The target is ribosome-binding factor A from the Terrabacteria group.

Target sequence: MPSHRLGRINDLLRAELSTLISRELKDPRVGGLVSVTDVETTSDLRHARVFISVFGTADEQAATLTALRAASGFLRREIAHRIVLRHTPDLEFRLDSSIERGTHMMQLIREVSEADRPKPPPRRRTRSARADS

Starting minibinder: QSEEELAREVLRSPEYRRLFRAFLRQEREKIERFMERRGDVDEEEVLAFMLHVFVRYLKRALERRREAQ

Folding the sequences together gives this model.
């Protein structure tokens, strides 16, 4: 059971890795919809298991995981510059395949009435013109 | 509490729905870039994926609350 401090470190690492993966990696295999779902860091802070969910086919998921593993040194260095820790952990990326089953969640969403159904944010430009007449 | 049960709670509860909508706004830039790049992507599939991610976050947060007791 992680300590309160270790739990806070795990949450901080998750947030920073999410930002770095989304905004700082240029590898096209990481350009998809990727989420860091969990981070498990050892108490000595030497190792962190990073669980990744990837929207896409099994091949796309595997390619993303390979790219993240190749970028692990870069990601570790970026974390060291952004978070003050006694030791910045080595990162071990794991695929969180339990989330890939969107079919089950789609069934749950379809069971909800149309009025209650949540929707993704719209893609439109919000600044759109003064074409209000 | 299973992930399925929690997902149902998120879809029904006004409080959890507000949190899920806030989560989607926080992830908006990432979602928008992805959907623009992949113009043929089903929005419902993306929403289902994001719901599952949110449920995993929520379940973890609830587990931490229990452990702090």

Every structure and binding change here is a computer prediction, not a lab measurement.

Would a binder with arginine in place of Lys30 and tyrosine in place of Phe49 be a stronger or a weaker candidate? Lys30, in helix 2, contacts target Leu33 and Val34; Phe49, in helix 3, lies against target Leu33, Ser53, Val54, Phe55 and Ile99.

Result: Stronger, by prediction, so it becomes the incumbent, the design that further edits build on. Tyr49 keeps most of the ring's packing and adds hydrogen bonds to target Ser35 and Ser53, while Arg30 reaches target Ser22. Tyrosine plausibly suits this partly polar patch, though either edit could contribute.

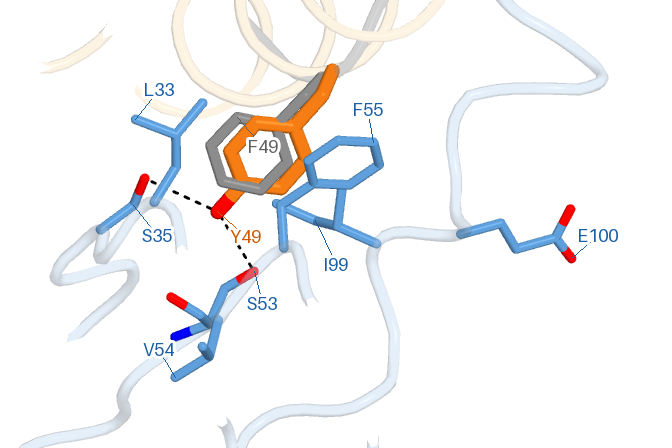
Tyrosine in place of Phe49 near target Ser35, Ser53 and Phe55, with the old side chain gray, the new one orange and target residues blue. These views use one predicted model apiece and draw its polar contacts as dashes; only those that persist from model to model count as bonds in the text.

Would lysine in place of Arg30, aspartate in place of Glu45 and serine in place of Tyr49 be a step backward? Besides the two positions just edited, this changes a helix 3 glutamate that contacts target Arg101 and Met106.

Result: Yes, predicted binding worsens. Lys30 loses target Ser22, and Asp45 and Ser49 touch only target Phe55. The shorter side chains probably leave too much surface uncovered.

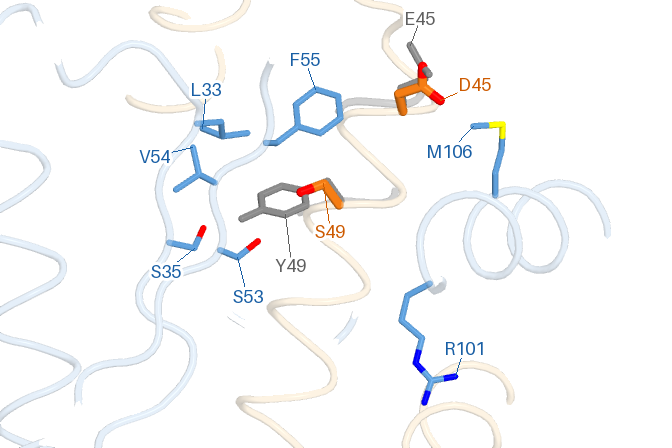
Serine in place of Tyr49 and aspartate in place of Glu45, near target Phe55, Arg101 and Met106.

Should aspartate in place of Leu51 go into the affinity-maturation round? This helix 3 leucine rests against target Met105 and Ile109.

Result: No; it is predicted to undermine binding. The binder shifts, and Asp51 meets target Met106 and forms a salt bridge with target Arg110. A charge likely fits poorly on the original greasy patch.

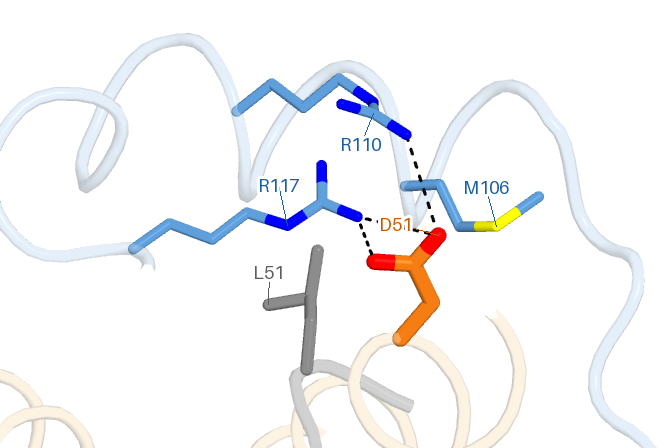
Aspartate in place of Leu51 near target Met106 and Arg110, with the old binder laid onto the new pose.

Would aspartate in place of Ala7 and isoleucine in place of Val53 make a stronger or a weaker candidate? Ala7, in helix 1, touches target Met105; Val53, in helix 3, touches target Ser35.

Result: Weaker, the prediction suggests. Asp7 trades target Met105 for Leu108, while Ile53 adds target Ile99. Charge beside a hydrophobic surface may be the cost, but the bulkier isoleucine cannot be cleared.

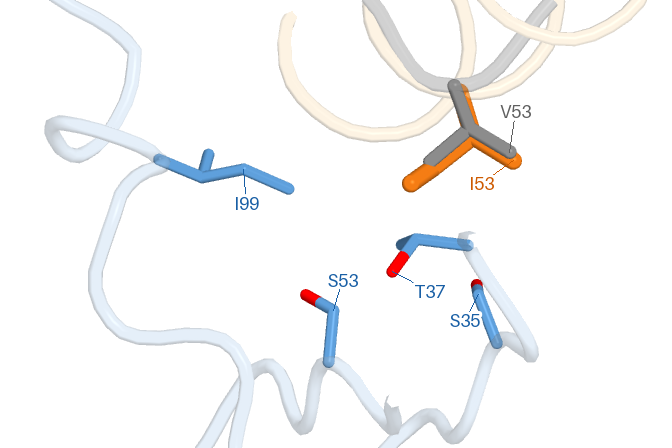
Isoleucine in place of Val53, near target Ser35 and Ile99.

Would asparagine in place of Arg30 set the binder back? The arginine lies against target Ser22 and Leu33 and hydrogen-bonds to the backbone of target Val34.

Result: No, the prediction is more like standing still, and the incumbent stays. Asn30 keeps the packing but drops the hydrogen bond, which therefore seems dispensable.

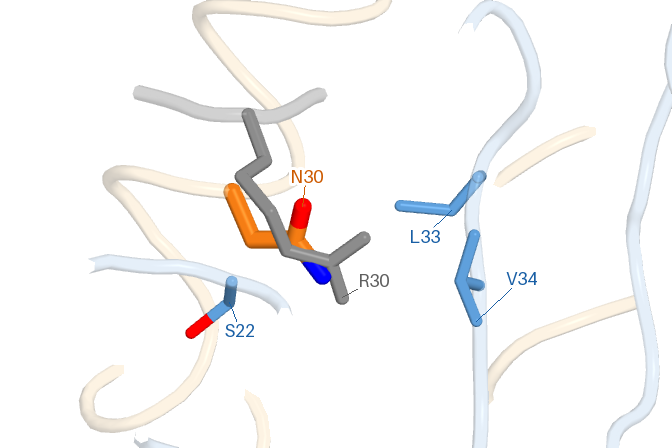
Asparagine in place of Arg30, near target Ser22, Leu33 and Val34.

Should leucine in place of Glu3 and tyrosine in place of Arg56 be carried forward? Glu3, in helix 1, only grazes target Met105. Arg56, in helix 3, makes a salt bridge to target Asp96, a hydrogen bond to target Ser98 and contact with target Ile99.

Result: No; they are expected to weaken binding. Leu3 remains peripheral, while Tyr56 rests on target Thr37 and Ile99 without either polar link. Losing those links is the likelier cause.

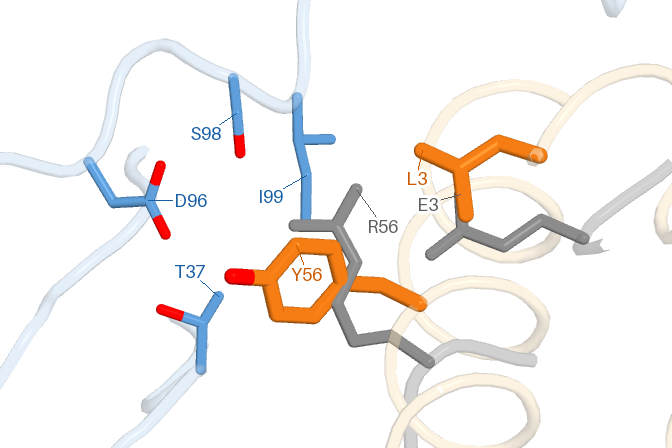
Tyrosine in place of Arg56 and leucine in place of Glu3, with target Asp96, Ser98 and Ile99.

Is a candidate with tryptophan in place of Leu11 and tyrosine in place of Glu45 stronger or weaker? Leu11, in helix 1, nestles among target Leu108, Ile109 and Val112; Glu45 pairs with target Arg101 and touches target Met106.

Result: Weaker, as modelled. Trp11 loses target Leu108, and Tyr45 gives up the salt bridge while gaining target Phe55. Tryptophan may be too bulky here, though its effect is not isolated.

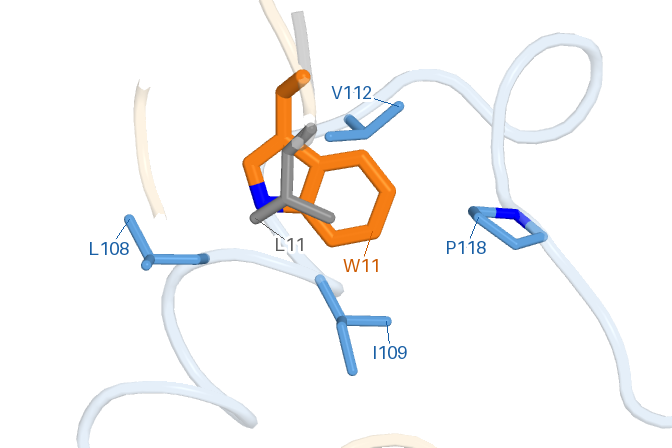
Tryptophan in place of Leu11 near target Leu108, Ile109 and Val112, with the old binder laid onto the new pose.

Would glutamate in place of Tyr57 be a step backward? This helix 3 tyrosine leans on target Arg14 and Val36, hydrogen-bonding to the latter's backbone.

Result: Yes, computed binding worsens. Glu57 forms a salt bridge with target Arg14 but loses the ring's contacts, and binder Arg64 now sits near that same positive charge. Nonpolar packing seems worth more here than a charge pair.

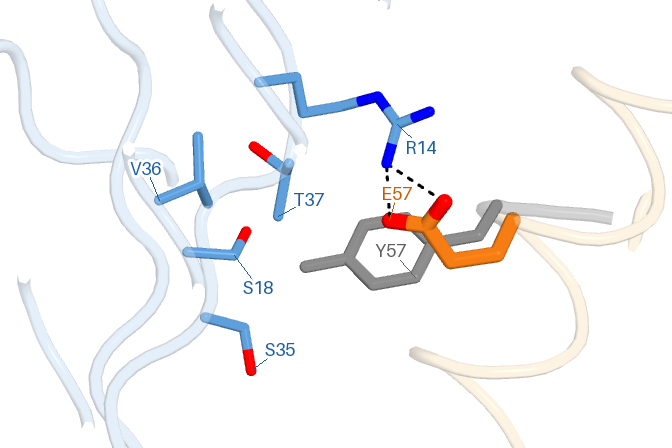
Glutamate in place of Tyr57, near target Arg14 and Val36.

Should tyrosine in place of both Gln26 and Glu44, plus tryptophan in place of Ala48, go into affinity maturation? Gln26, in helix 2, brushes target Arg23. In helix 3, Glu44 pairs with target Arg110, and Ala48 sits against target Met105 and Met106.

Result: No; predicted binding suffers. Tyr26 hydrogen-bonds to target Arg23 and Trp48 adds target Gly102 and Ile109, but Tyr44 loses the salt bridge and helix 1 loses contacts. The tryptophan may wedge the surfaces apart, though the other edits could share the blame.

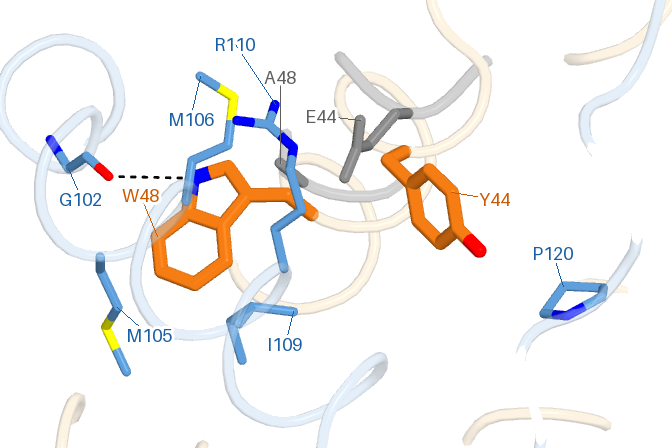
Tryptophan in place of Ala48 and tyrosine in place of Glu44, near target Met105, Met106 and Arg110.

Would tyrosine in place of Arg37 and glutamine in place of Ala48 give a stronger or a weaker candidate? Arg37, in helix 2, skims target Gly31 and Gly32; Ala48 faces target Met105 and Met106.

Result: Much weaker, by prediction. The binder shifts, Tyr37 finds no lasting partner, and Gln48 leaves the methionines for target Gly102 and Ile109. Crowding at position 48 is again plausible but unproven.

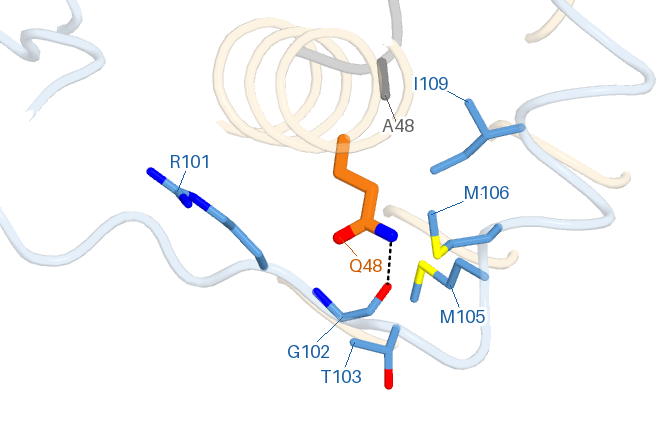
Glutamine in place of Ala48, near target Gly102, Met105, Met106 and Ile109.

Would glutamate in place of Leu47 be a setback? This helix 3 leucine touches target Ile109.

Result: No, modelled binding holds about level, and the incumbent stays. Glu47 makes no consistent target contact. Perhaps this position is exposed enough for a charge to face water.

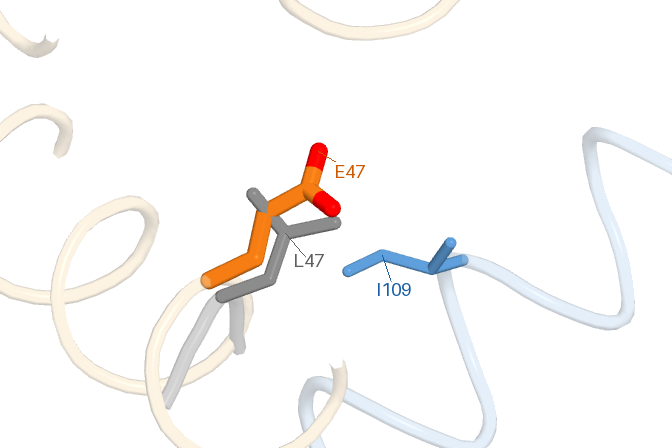
Glutamate in place of Leu47, with target Ile109.

Should leucine in place of Glu45 and phenylalanine in place of Leu51 be adopted? Glu45 contacts target Arg101 and Met106, while Leu51 covers target Met105 and Ile109.

Result: Optional; predicted binding is about the same, and neither is kept. Leu45 lies on target Gly102 and Met106 without the salt bridge, and Phe51 retains both partners. Given the earlier aspartate, position 51 appears to need hydrophobic character more than one exact shape.

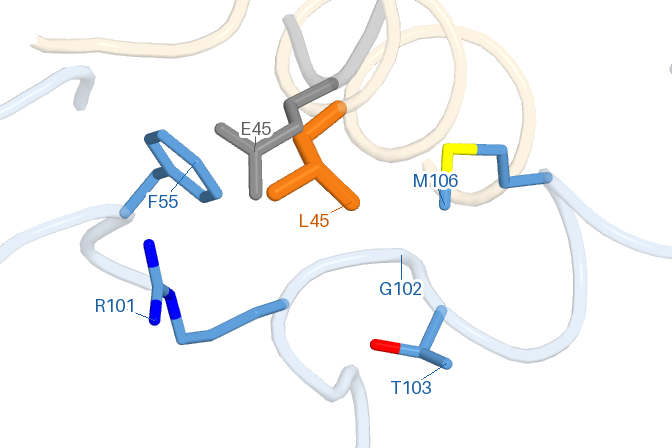
Leucine in place of Glu45, near target Arg101, Gly102 and Met106.

Would isoleucine in place of Tyr57 make the candidate stronger or weaker? At stake are the tyrosine's packing against target Arg14 and Val36 and its hydrogen bond to the target backbone.

Result: Stronger, as computed, and this becomes the incumbent. Ile57 fits against target Arg14 and Thr37, while binder Arg64 gains a salt bridge to target Asp38 and a hydrogen bond to the backbone of target Val39. A compact hydrophobe may let helix 3 settle better while supplying the packing that glutamate lacks.

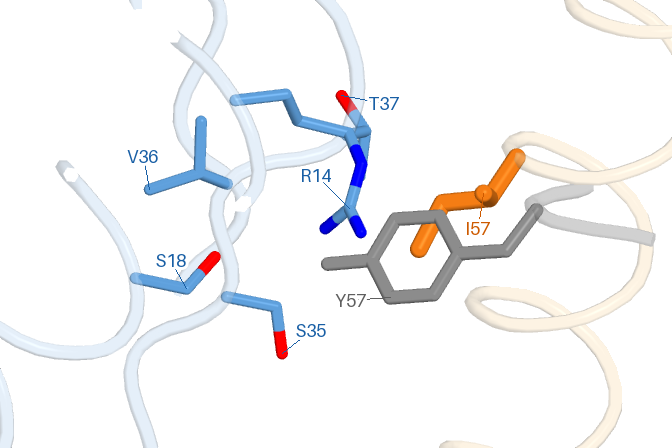
Isoleucine in place of Tyr57, near target Arg14 and Thr37.

Would lysine in place of both Arg38 and Arg60, with proline in place of Gly39, be a step backward? In the loop before helix 3, Arg38 pairs with target Glu60 and Gly39 has no regular partner. Binder Arg60, in helix 3, pairs with target Asp38.

Result: No, a predicted step forward, and all three enter the incumbent. Both salt bridges survive, and the Lys38 backbone hydrogen-bonds to target Arg123, which Pro39 just brushes. Helix 2 also gains contacts with target Asp116 and Pro121. Proline may stiffen the loop helpfully, but the credit cannot be divided.

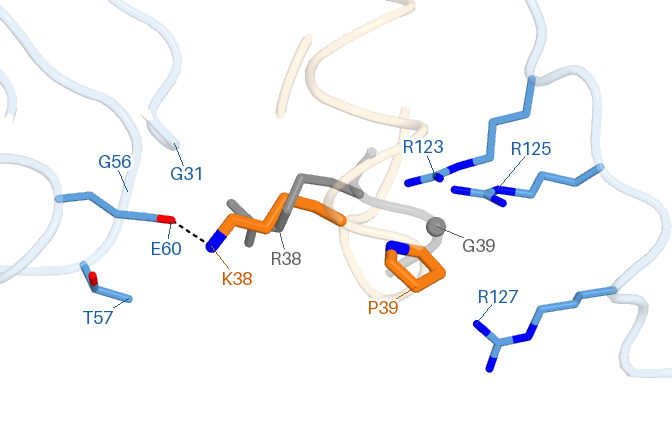
Lysine in place of Arg38 and proline in place of Gly39, near target Glu60 and Arg123.

Should glutamate in place of Met35, arginine in place of Asp40 and glutamine in place of Val41 go forward? Met35, in helix 2, and Val41, in the loop, hold target Arg123 through their backbones. Val41 also touches target Phe55, while Asp40 has no stable contact.

Result: No; they are predicted to undermine binding severely. Gln41 keeps target Phe55, but both backbone bonds vanish, and neither Glu35 nor Arg40 engages the target. The two hydrophobic residues may have been supporting the loop's shape.

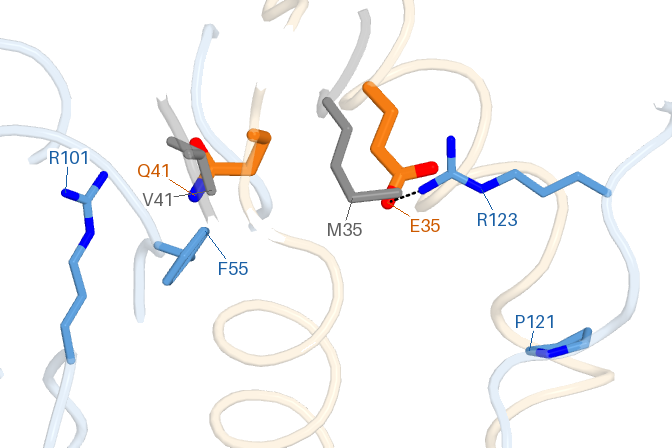
Glutamine in place of Val41 and glutamate in place of Met35, with target Phe55 and Arg123.

Would tryptophan in place of Arg30 and aspartate in place of Tyr49 yield a stronger or a weaker candidate? Arg30 contacts target Ser22, Leu33 and Val34. Tyr49 covers target Leu33, Phe55 and Ile99 and bonds to target Ser35 and Ser53.

Result: Far weaker, the prediction says. Trp30 keeps the same neighbors, whereas Asp49 retains only target Phe55. As with serine, losing the ring is the likely problem, perhaps compounded by charge.

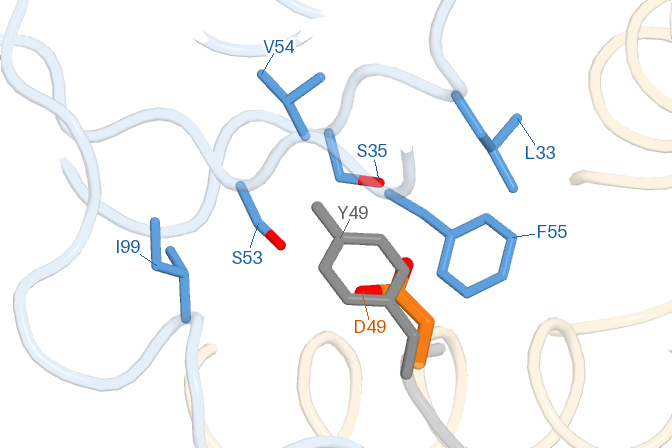
Aspartate in place of Tyr49, near target Leu33, Ser35, Ser53 and Phe55.

Would glycine in place of Ala48 set the binder back? The alanine is tucked against target Met105 and Met106.

Result: No, predicted binding roughly stands still, and the incumbent keeps alanine. Gly48 only grazes target Gly102, Met105, Met106 and Ile109. Being small seems to matter more here than the methyl group's contacts.

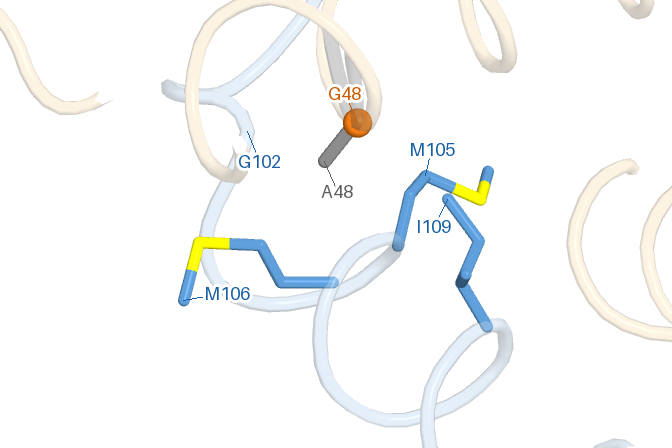
Glycine in place of Ala48, near target Met105 and Met106.

The best design overall carries Arg30, Lys38, Pro39, Tyr49, Ile57 and Lys60. It is predicted to bind far better than the start, with a confidently modelled interface.

Final sequence: QSEEELAREVLRSPEYRRLFRAFLRQERERIERFMERKPDVDEEEVLAYMLHVFVRILKKALERRREAQ

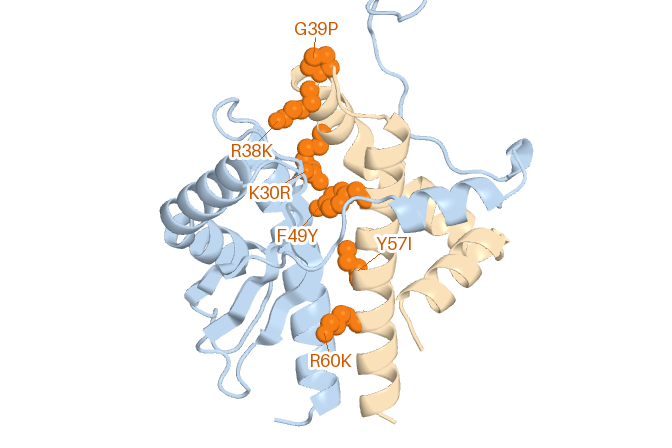
The final complex, with the target pale blue, the binder pale orange and side chains that differ from the start as orange spheres.

The predictions favor a binder whose helix 3 carries the interface. It wants an aromatic ring at 49, apparently best as tyrosine, against the target's strands, and a compact hydrophobe at 57 beside target Arg14. Facing the target helix around Met105, it wants a small residue at 48 and a hydrophobe at 51. Evidence from combined edits also favors keeping binder Ala7 and Leu11, Arg56 opposite target Asp96, and Met35, Pro39 and Val41 around the loop that meets target Arg123. Binder positions 30, 45 and 47 look more forgiving. The edits to avoid, by these predictions, are acids at 49, 51 or 57, bulk at 48, and trading hydrophobic packing for a new salt bridge.